User: The target is a phage tail protein from an unclassified Moorena: MTRTQLFPESAGTFTVEGLPDVQWATMSTIEAQTPPGGEAYDPDTDRRTQLNGPISYTPITCTTPYSDPQVRQIKAFFENTPIPGRVRDEVTAIFQMGNTTWSLGNVRMIYFATSNMDKLSSDPAYITCRFSFSSTTII

The starting design is a 76-residue minibinder: SLSREEIAEAIRFALRIKGIDNEAIVRLLMRNPGAIAIVLRRARDSDAYREAERRGELPPAVREAIERFIEAYEAQ

Computed backbone of the complex, before any changes:
């Protein structure tokens, strides 16, 4: 009998510089868009041409089960976000899903939240994080 | 078996032929064997790798490390 791996859903990973002890249970995918940048009139054809805006990446949303080591690391990472007017070191991350590995540049945690600690619910506690980034490289 | 240093050198080579020189990426990849295998296979199958081999710029130890890592990972 041959074992065939038909779908590697659990193979995806997101590894962030500065978060060595965080293991993500869920994560969104890479999404990029070029929003409209405006229009230019072409008098030779009497037509308007749509220009491209700069590339924009949707932040990655990911979750991990709540644990004291992880929440401490996530909170410290988030609170080390630059105060307006200060420059901070570039953070790199690796995003892997399927057969593709991406290097993400200028990574920032722009949001984190812990789930409600509802003592009446059997739902597990989790931490949700959202990361912005400005560049990708397939490696 | 491969040492961590041999794996790291294989990763550095695979990134360098793509024009990437960033030790943060190497350190992050070392935490994820599946991602290493993907990166090394993609490098091995690339035109840049064949060109490096043709020019004598592929050290034998690096070639062996790449091949052995991929083979070991895929045998699991």
């Amino acid at each position: 009998m041959t074992r065939t791996q038909l779908f590697p859903e659990s193979a995806g990973t997101f590894t962030v510089e500065g978060l060595p002890d965080v293991q993500w249970a869920t994560m969104s995918t890479i999404e990029a868009q070029t929003p409209p940048g405006g229009e230019a009139y072409d008098p030779d054809t009497d037509r308007r041409t749509q220009l491209n805006g700069p590339i924009s990446y949707t932040p990655i949303t990911c979750t991990t089960p709540y644990s004291d080591p992880q929440v401490r690391q996530i909170k410290a990472f988030f609170e080390n976000t630059p105060i307006p007017g200060r420059v901070r070191d570039e953070v790199t991350a690796i995003f892997q899903m399927g057969n593709t590995t991406w290097s993400l540049g200028n990574v920032r945690m722009i949001y984190f939240a812990t789930s409600n600690m509802d003592k009446l619910s059997s739902d597990p506690a989790y931490i949700t994080c959202r990361f912005s980034f400005s560049s990708t490289t397939i490696i | 078996s491969l040492s961590r240093e041999e794996i790291a050198e294989a990763i550095r080579f695979a990134l360098r032929i793509k024009g990437i020189d960033n030790e943060a990426i190497v350190r992050l990849l070392m935490r994820n064997p599946g991602a290493i295998a993907i990166v090394l296979r993609r490098a091995r199958d690339s035109d840049a790798y064949r060109e490096a081999e043709r020019r004598g710029e592929l050290p034998p130890a690096v070639r062996e490390a790449i091949e052995r890592f991929i083979e070991a990972y895929e045998a699991q």

Where do they meet?

Advisor: The binder lies across target strands and nearby loops. On its second helix, L28 rests against target T15, E17, T92, A93 and I94. Its third helix covers target Q96 and N99 to T101, while binder L15, K18, L29 and V39 gather around target I139. All structures and binding effects here are computed, not measured, with outcomes reflecting how a prediction model rates the interface.

User: What happens with binder edits L28->Q and A35->T?

Advisor: Predicted binding is reduced, so the start remains the running best. L28 sits by target I94 and A35 by target Q96, but the variant cannot be placed reliably. A polar amide may suit the leucine's site poorly, though either edit could be responsible.

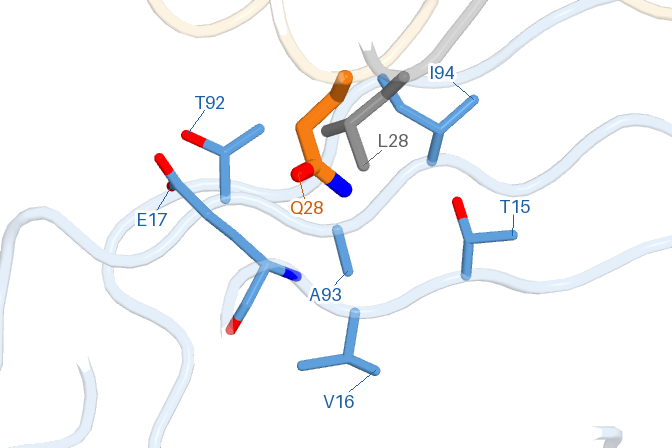
Binder L28->Q is shown near target T15, E17, T92 and I94, with the old side chain gray, the new one orange and target residues blue. Only one of the repeated predictions is pictured each time, with dashes for its possible hydrogen bonds; the text goes by what most predictions agree on, which may be fewer bonds.

User: How about L29->F with I38->A?

Advisor: This pair is predicted to diminish binding. L29 touches target I139, and I38 lies against target Q96, N99 and T100; the new contacts are uncertain. Phenylalanine could crowd one patch, or alanine could leave a gap at the other.

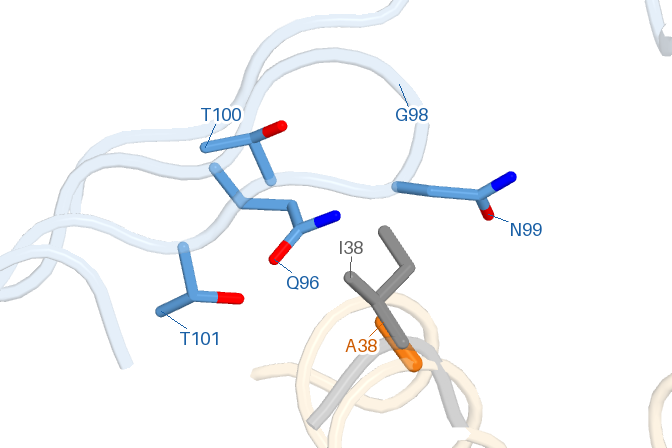
Binder I38->A appears beside target Q96, N99 and T100.

User: And I38->T with Y73->W?

Advisor: Predicted binding is improved, and both edits enter the running best. T38 keeps the contact with target N99 and trades those with Q96 and T100 for a hydrogen bond to T101. Its hydroxyl plausibly suits this polar patch. Binder position 73, on the fifth helix, has no consistent contact before or after, but the trial cannot separate the two contributions.

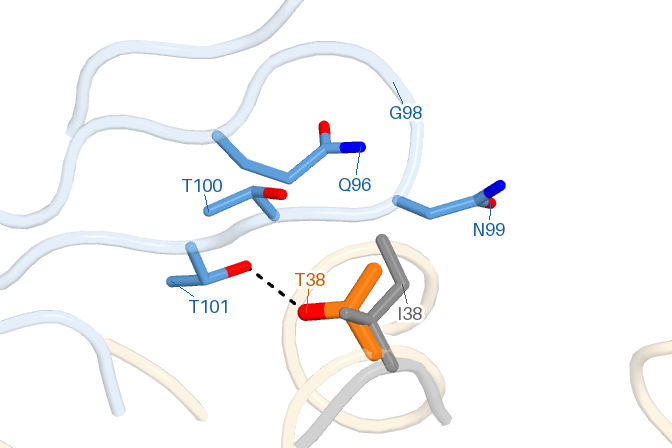
Binder I38->T is drawn with target Q96, N99 and T101.

User: What do L28->R and R42->F do?

Advisor: The variant is far inferior by the score. In the running best, L28 fills the patch around target I94, and R42, on the third helix, leans on target I138. No dependable arrangement emerges afterward. Burying a charge in place of leucine may be costly, although the phenylalanine could also matter.

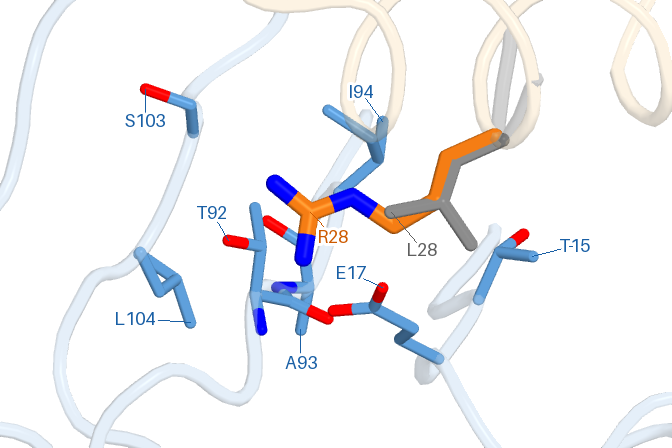
Binder L28->R is overlaid on the earlier design's pose near target T15, T92 and I94.

User: What about R41->Q and R42->V?

Advisor: Predicted binding is greatly reduced. R41 grazes target N99 and R42 meets target I138, whereas neither replacement holds a contact. Binder I20 gains contact with target I139 and binder T38 with target T100, but the hydrogen bond to target T101 disappears. The shorter side chains may lack the necessary reach.

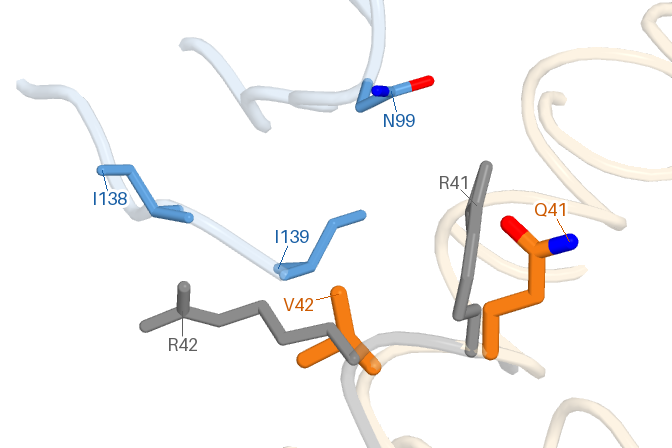
Binder R41->Q and R42->V appear with target N99, I138 and I139.

User: How do R27->I and L28->I fare?

Advisor: Together they are predicted to diminish binding. R27 forms a salt bridge with target E17, which uncharged I27 cannot replace. I28 keeps the leucine's partners except target A93, and binder N32 stops packing against target T13. Both the lost charge and the altered shape may contribute.

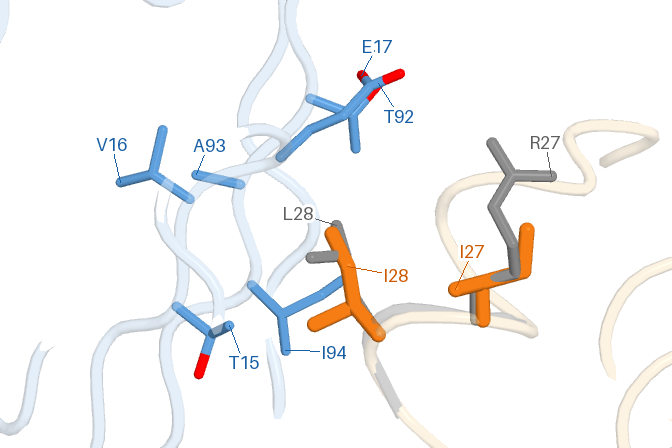
Binder R27->I and L28->I are shown by target E17, A93 and I94.

User: What follows from A24->N and L28->W?

Advisor: Predicted binding drops sharply. A24, on the second helix, only brushes target E17 and T92, next to the patch under binder L28. The variant's placement is uncertain, so its contacts offer no explanation. Tryptophan may be too bulky here, but its effect is not isolated.

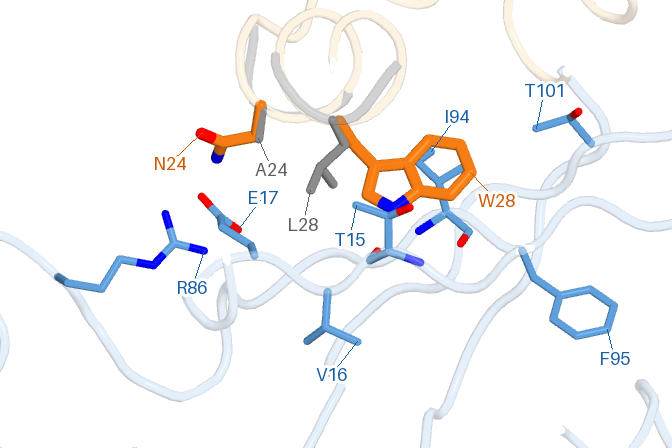
Binder A24->N and L28->W are laid onto the earlier design's pose near target T15, E17 and I94.

User: And L28->I alone?

Advisor: It is far inferior by the score. Contact with target A93 again disappears, as does the packing of binder N32 on target T13. New contacts fail to compensate: binder N22 hydrogen-bonds to target T92, binder A24 meets target E17, and binder R31 forms a salt bridge with target D21. Isoleucine matches leucine in size but branches nearer the backbone, suggesting that shape matters as well as hydrophobicity. The contacts do not explain why the loss is milder alongside R27->I.

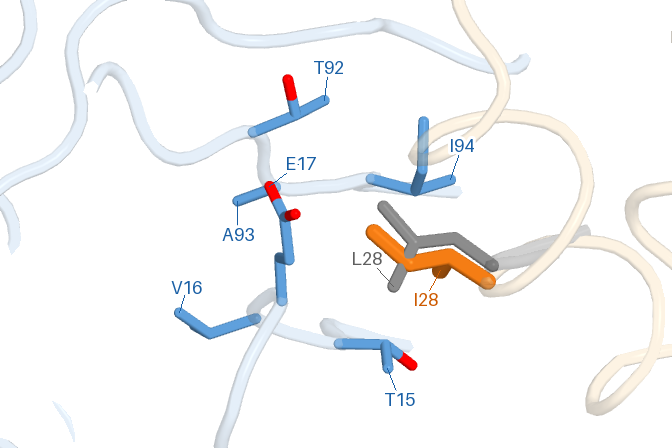
Binder L28->I is drawn among target T15, T92, A93 and I94.

User: What if L28->I comes with V39->L?

Advisor: Predicted binding is again greatly reduced. V39, on the third helix, sits against target T101 and I139, and this variant has no trustworthy pose. Because L28->I alone causes a large drop, the trial says little about leucine at position 39.

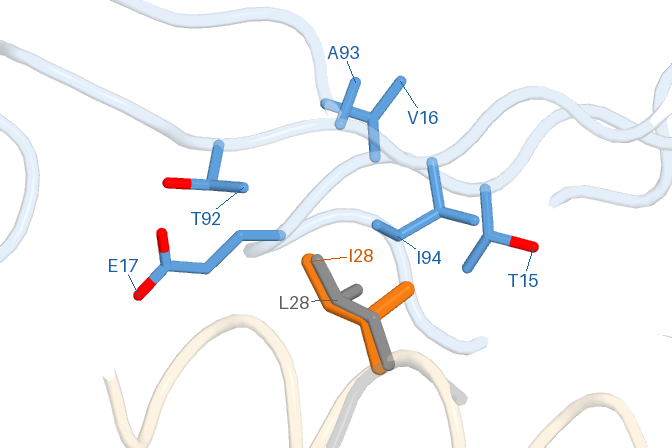
Binder L28->I appears with target T15, E17 and I94.

User: How about K18->L with R31->N?

Advisor: These edits are predicted to diminish binding severely. K18, on the first helix, hydrogen-bonds to the backbone of target I138. R31, on the second, does likewise with target L19 and rests on T15 and P20. The variant cannot be positioned with confidence. Leucine's side chain cannot donate a hydrogen bond and asparagine has less reach, so either may remove an anchor.

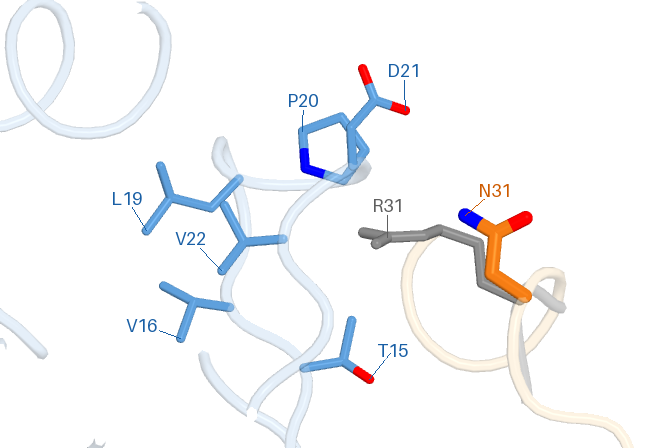
Binder R31->N is shown near target T15, L19 and P20.

User: What about the loop edits I20->K and N22->L?

Advisor: The result is inferior by the score. I20 skims target T137 and I139, while K20 settles against T137. Binder position 22 only grazes target T92 either way. Binder A35 gains contact with target T101, but binder K18 loses its hydrogen bond to target I138, which may outweigh the added packing.

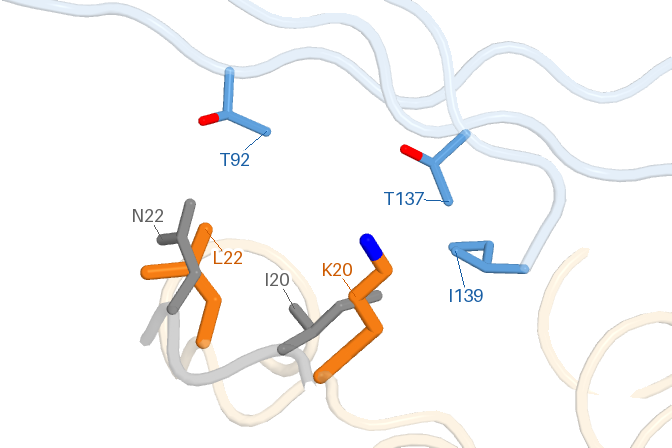
Binder I20->K and N22->L appear beside target T92, T137 and I139.

User: What do A24->V and P59->S do?

Advisor: They are predicted to boost binding, and both join the running best. V24 packs against target E17 and T92, which alanine hardly reaches, although binder R27 loses its salt bridge to target E17. Binder loop position 59 has no lasting contact in either form. Valine filling spare room is a plausible reason, but neither edit is tested alone.

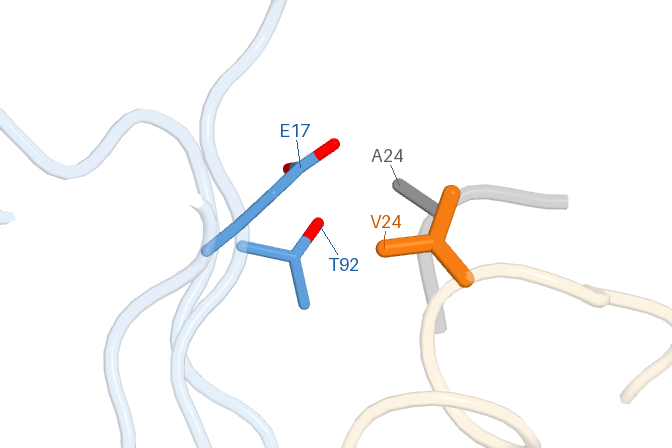
Binder A24->V is drawn with target E17 and T92.

User: And N32->L?

Advisor: Predicted binding is improved, making this the running best. N32, in the loop after the second helix, touches and hydrogen-bonds to target T13. Leucine gives up that bond but spreads across target G12, T13, F14, T15 and I94. Binder R31 also gains a hydrogen bond to target T15, and binder T38 regains target Q96. Broad nonpolar coverage seems worth more here than the polar link.

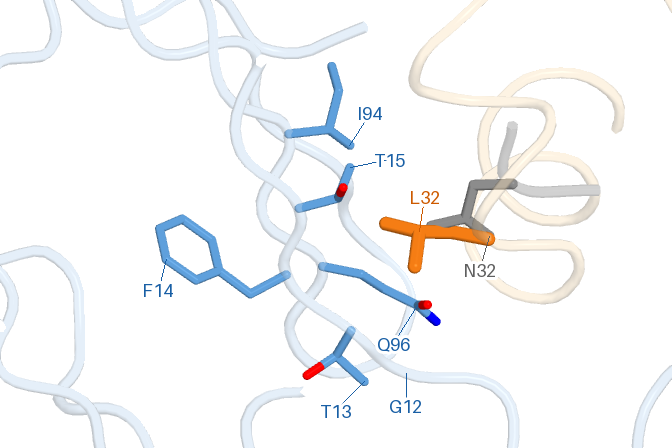
Binder N32->L is shown among target G12, T13, F14, T15 and I94.

User: How do F69->M and Q76->K fare?

Advisor: By the score, the pair is far inferior. F69, on the fifth helix, and Q76, at the binder's end, both lie against target F7 in the running best. Neither replacement keeps a steady contact. Binder R31 also stops packing on target T15, and binder L32 loses target G12 and F14, so releasing F7 may loosen the neighboring patch.

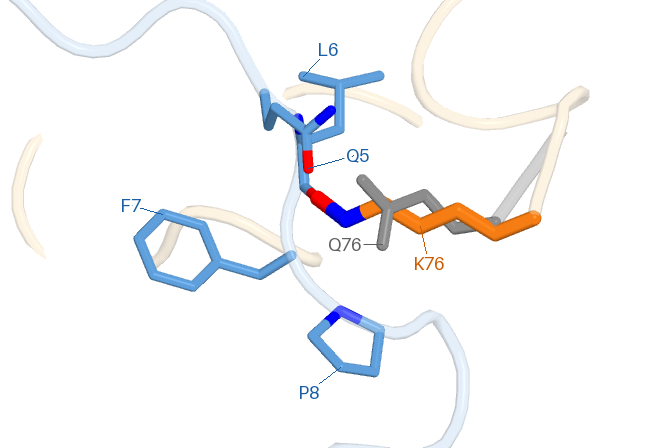
Binder Q76->K appears near target L6, F7 and P8.

User: What happens with R31->L and P33->K?

Advisor: Predicted binding falls steeply. R31 now hydrogen-bonds to target T15 and the backbone of V16, whereas L31 retains only packing on target P20. P33, at the start of the third helix, touches target F7, and lysine does not hold that contact. Binder L32 loses target G12 and F14, and binder T38 loses target Q96. Lost hydrogen bonds and lost ring packing could both contribute.

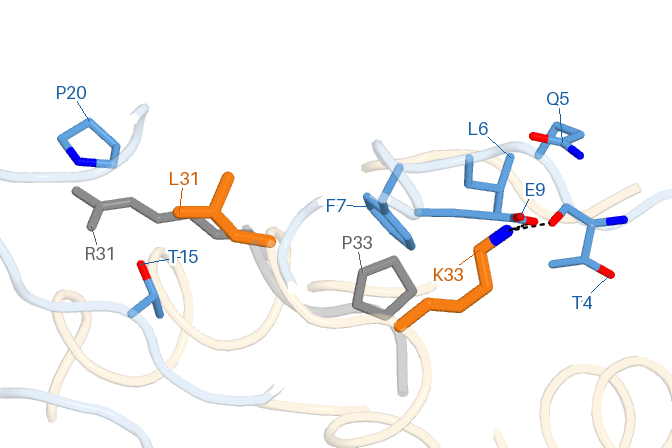
Binder R31->L and P33->K are drawn with target F7, T15 and P20.

User: What about F69->I alone?

Advisor: This edit is predicted to diminish binding greatly. I69 fails to keep the contact with target F7, and binder T38 slips from target Q96. Since methionine also loses F7, the aromatic ring probably offers a reach and flat face that these other nonpolar side chains lack.

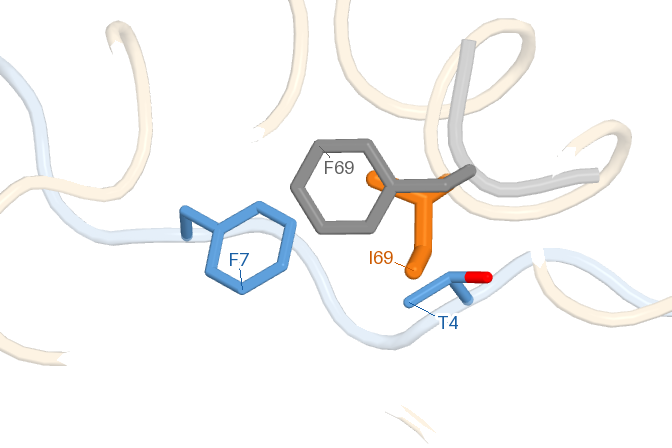
Binder F69->I is shown beside target T4 and F7.

User: And K18->R?

Advisor: Predicted binding is essentially unchanged, so the running best keeps lysine. Both residues rest on target I139 and hydrogen-bond to the backbone of I138. Arginine adds a bond to the backbone of target I139 without evident benefit. Either long, positive side chain seems adequate.

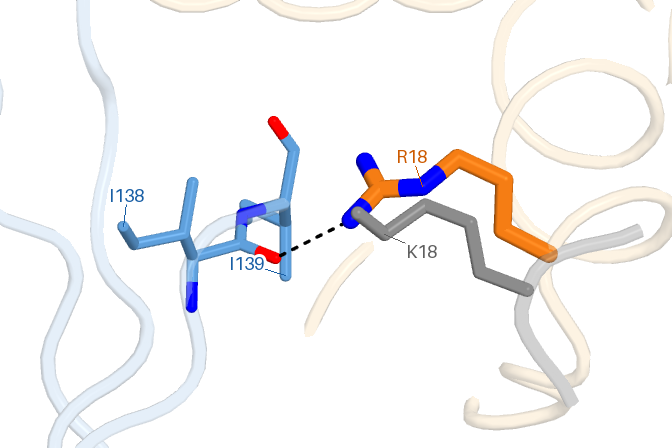
Binder K18->R appears with target I138 and I139.

User: How about V24->H with R42->A?

Advisor: Predicted binding is greatly reduced. V24 fits against target E17 and T92, and R42 against target I138, but the variant's contacts cannot be read reliably. Histidine may be too large or alanine too short, and the trial does not distinguish these.

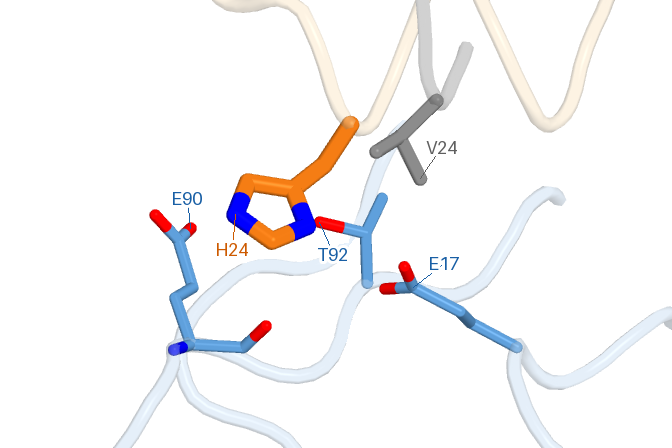
Binder V24->H is drawn near target E17, E90 and T92.

User: Which design is best overall?

Advisor: It carries A24->V, N32->L, I38->T, P59->S and Y73->W: SLSREEIAEAIRFALRIKGIDNEVIVRLLMRLPGAIATVLRRARDSDAYREAERRGELSPAVREAIERFIEAWEAQ

It is far superior to the start by the score, with a confidently predicted interface. In this model, the salt bridge between binder R27 and target E17 is present again, and binder W73 joins P33, F69, A72 and Q76 around target F7.

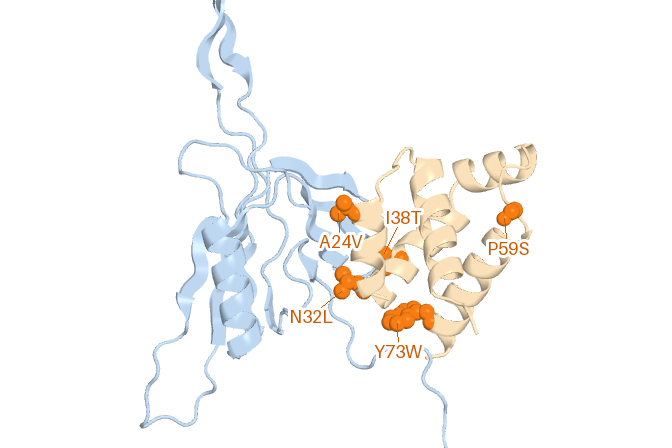
The whole complex shows the target in pale blue and the binder in pale orange, with side chains that differ from the start as orange spheres.

User: What does this target want from a binder?

Advisor: The predictions favor closely fitted nonpolar side chains. Single edits give the clearest evidence: leucine at binder position 28 over target A93 and I94, leucine at 32 across target G12 to T15, and phenylalanine at 69 against target F7.

Around these, they favor lysine or arginine at 18 to reach the target's backbone. Paired edits give less certain support for valine at 24, threonine at 38 by target T101, proline at 33, and arginines at 27, 31 and 42.

They argue against reshaping L28, even to isoleucine, and against removing the ring at 69. More tentatively, they discourage trading the long charged side chains at 18, 27, 31 and 42 for ones that cannot make the same contacts.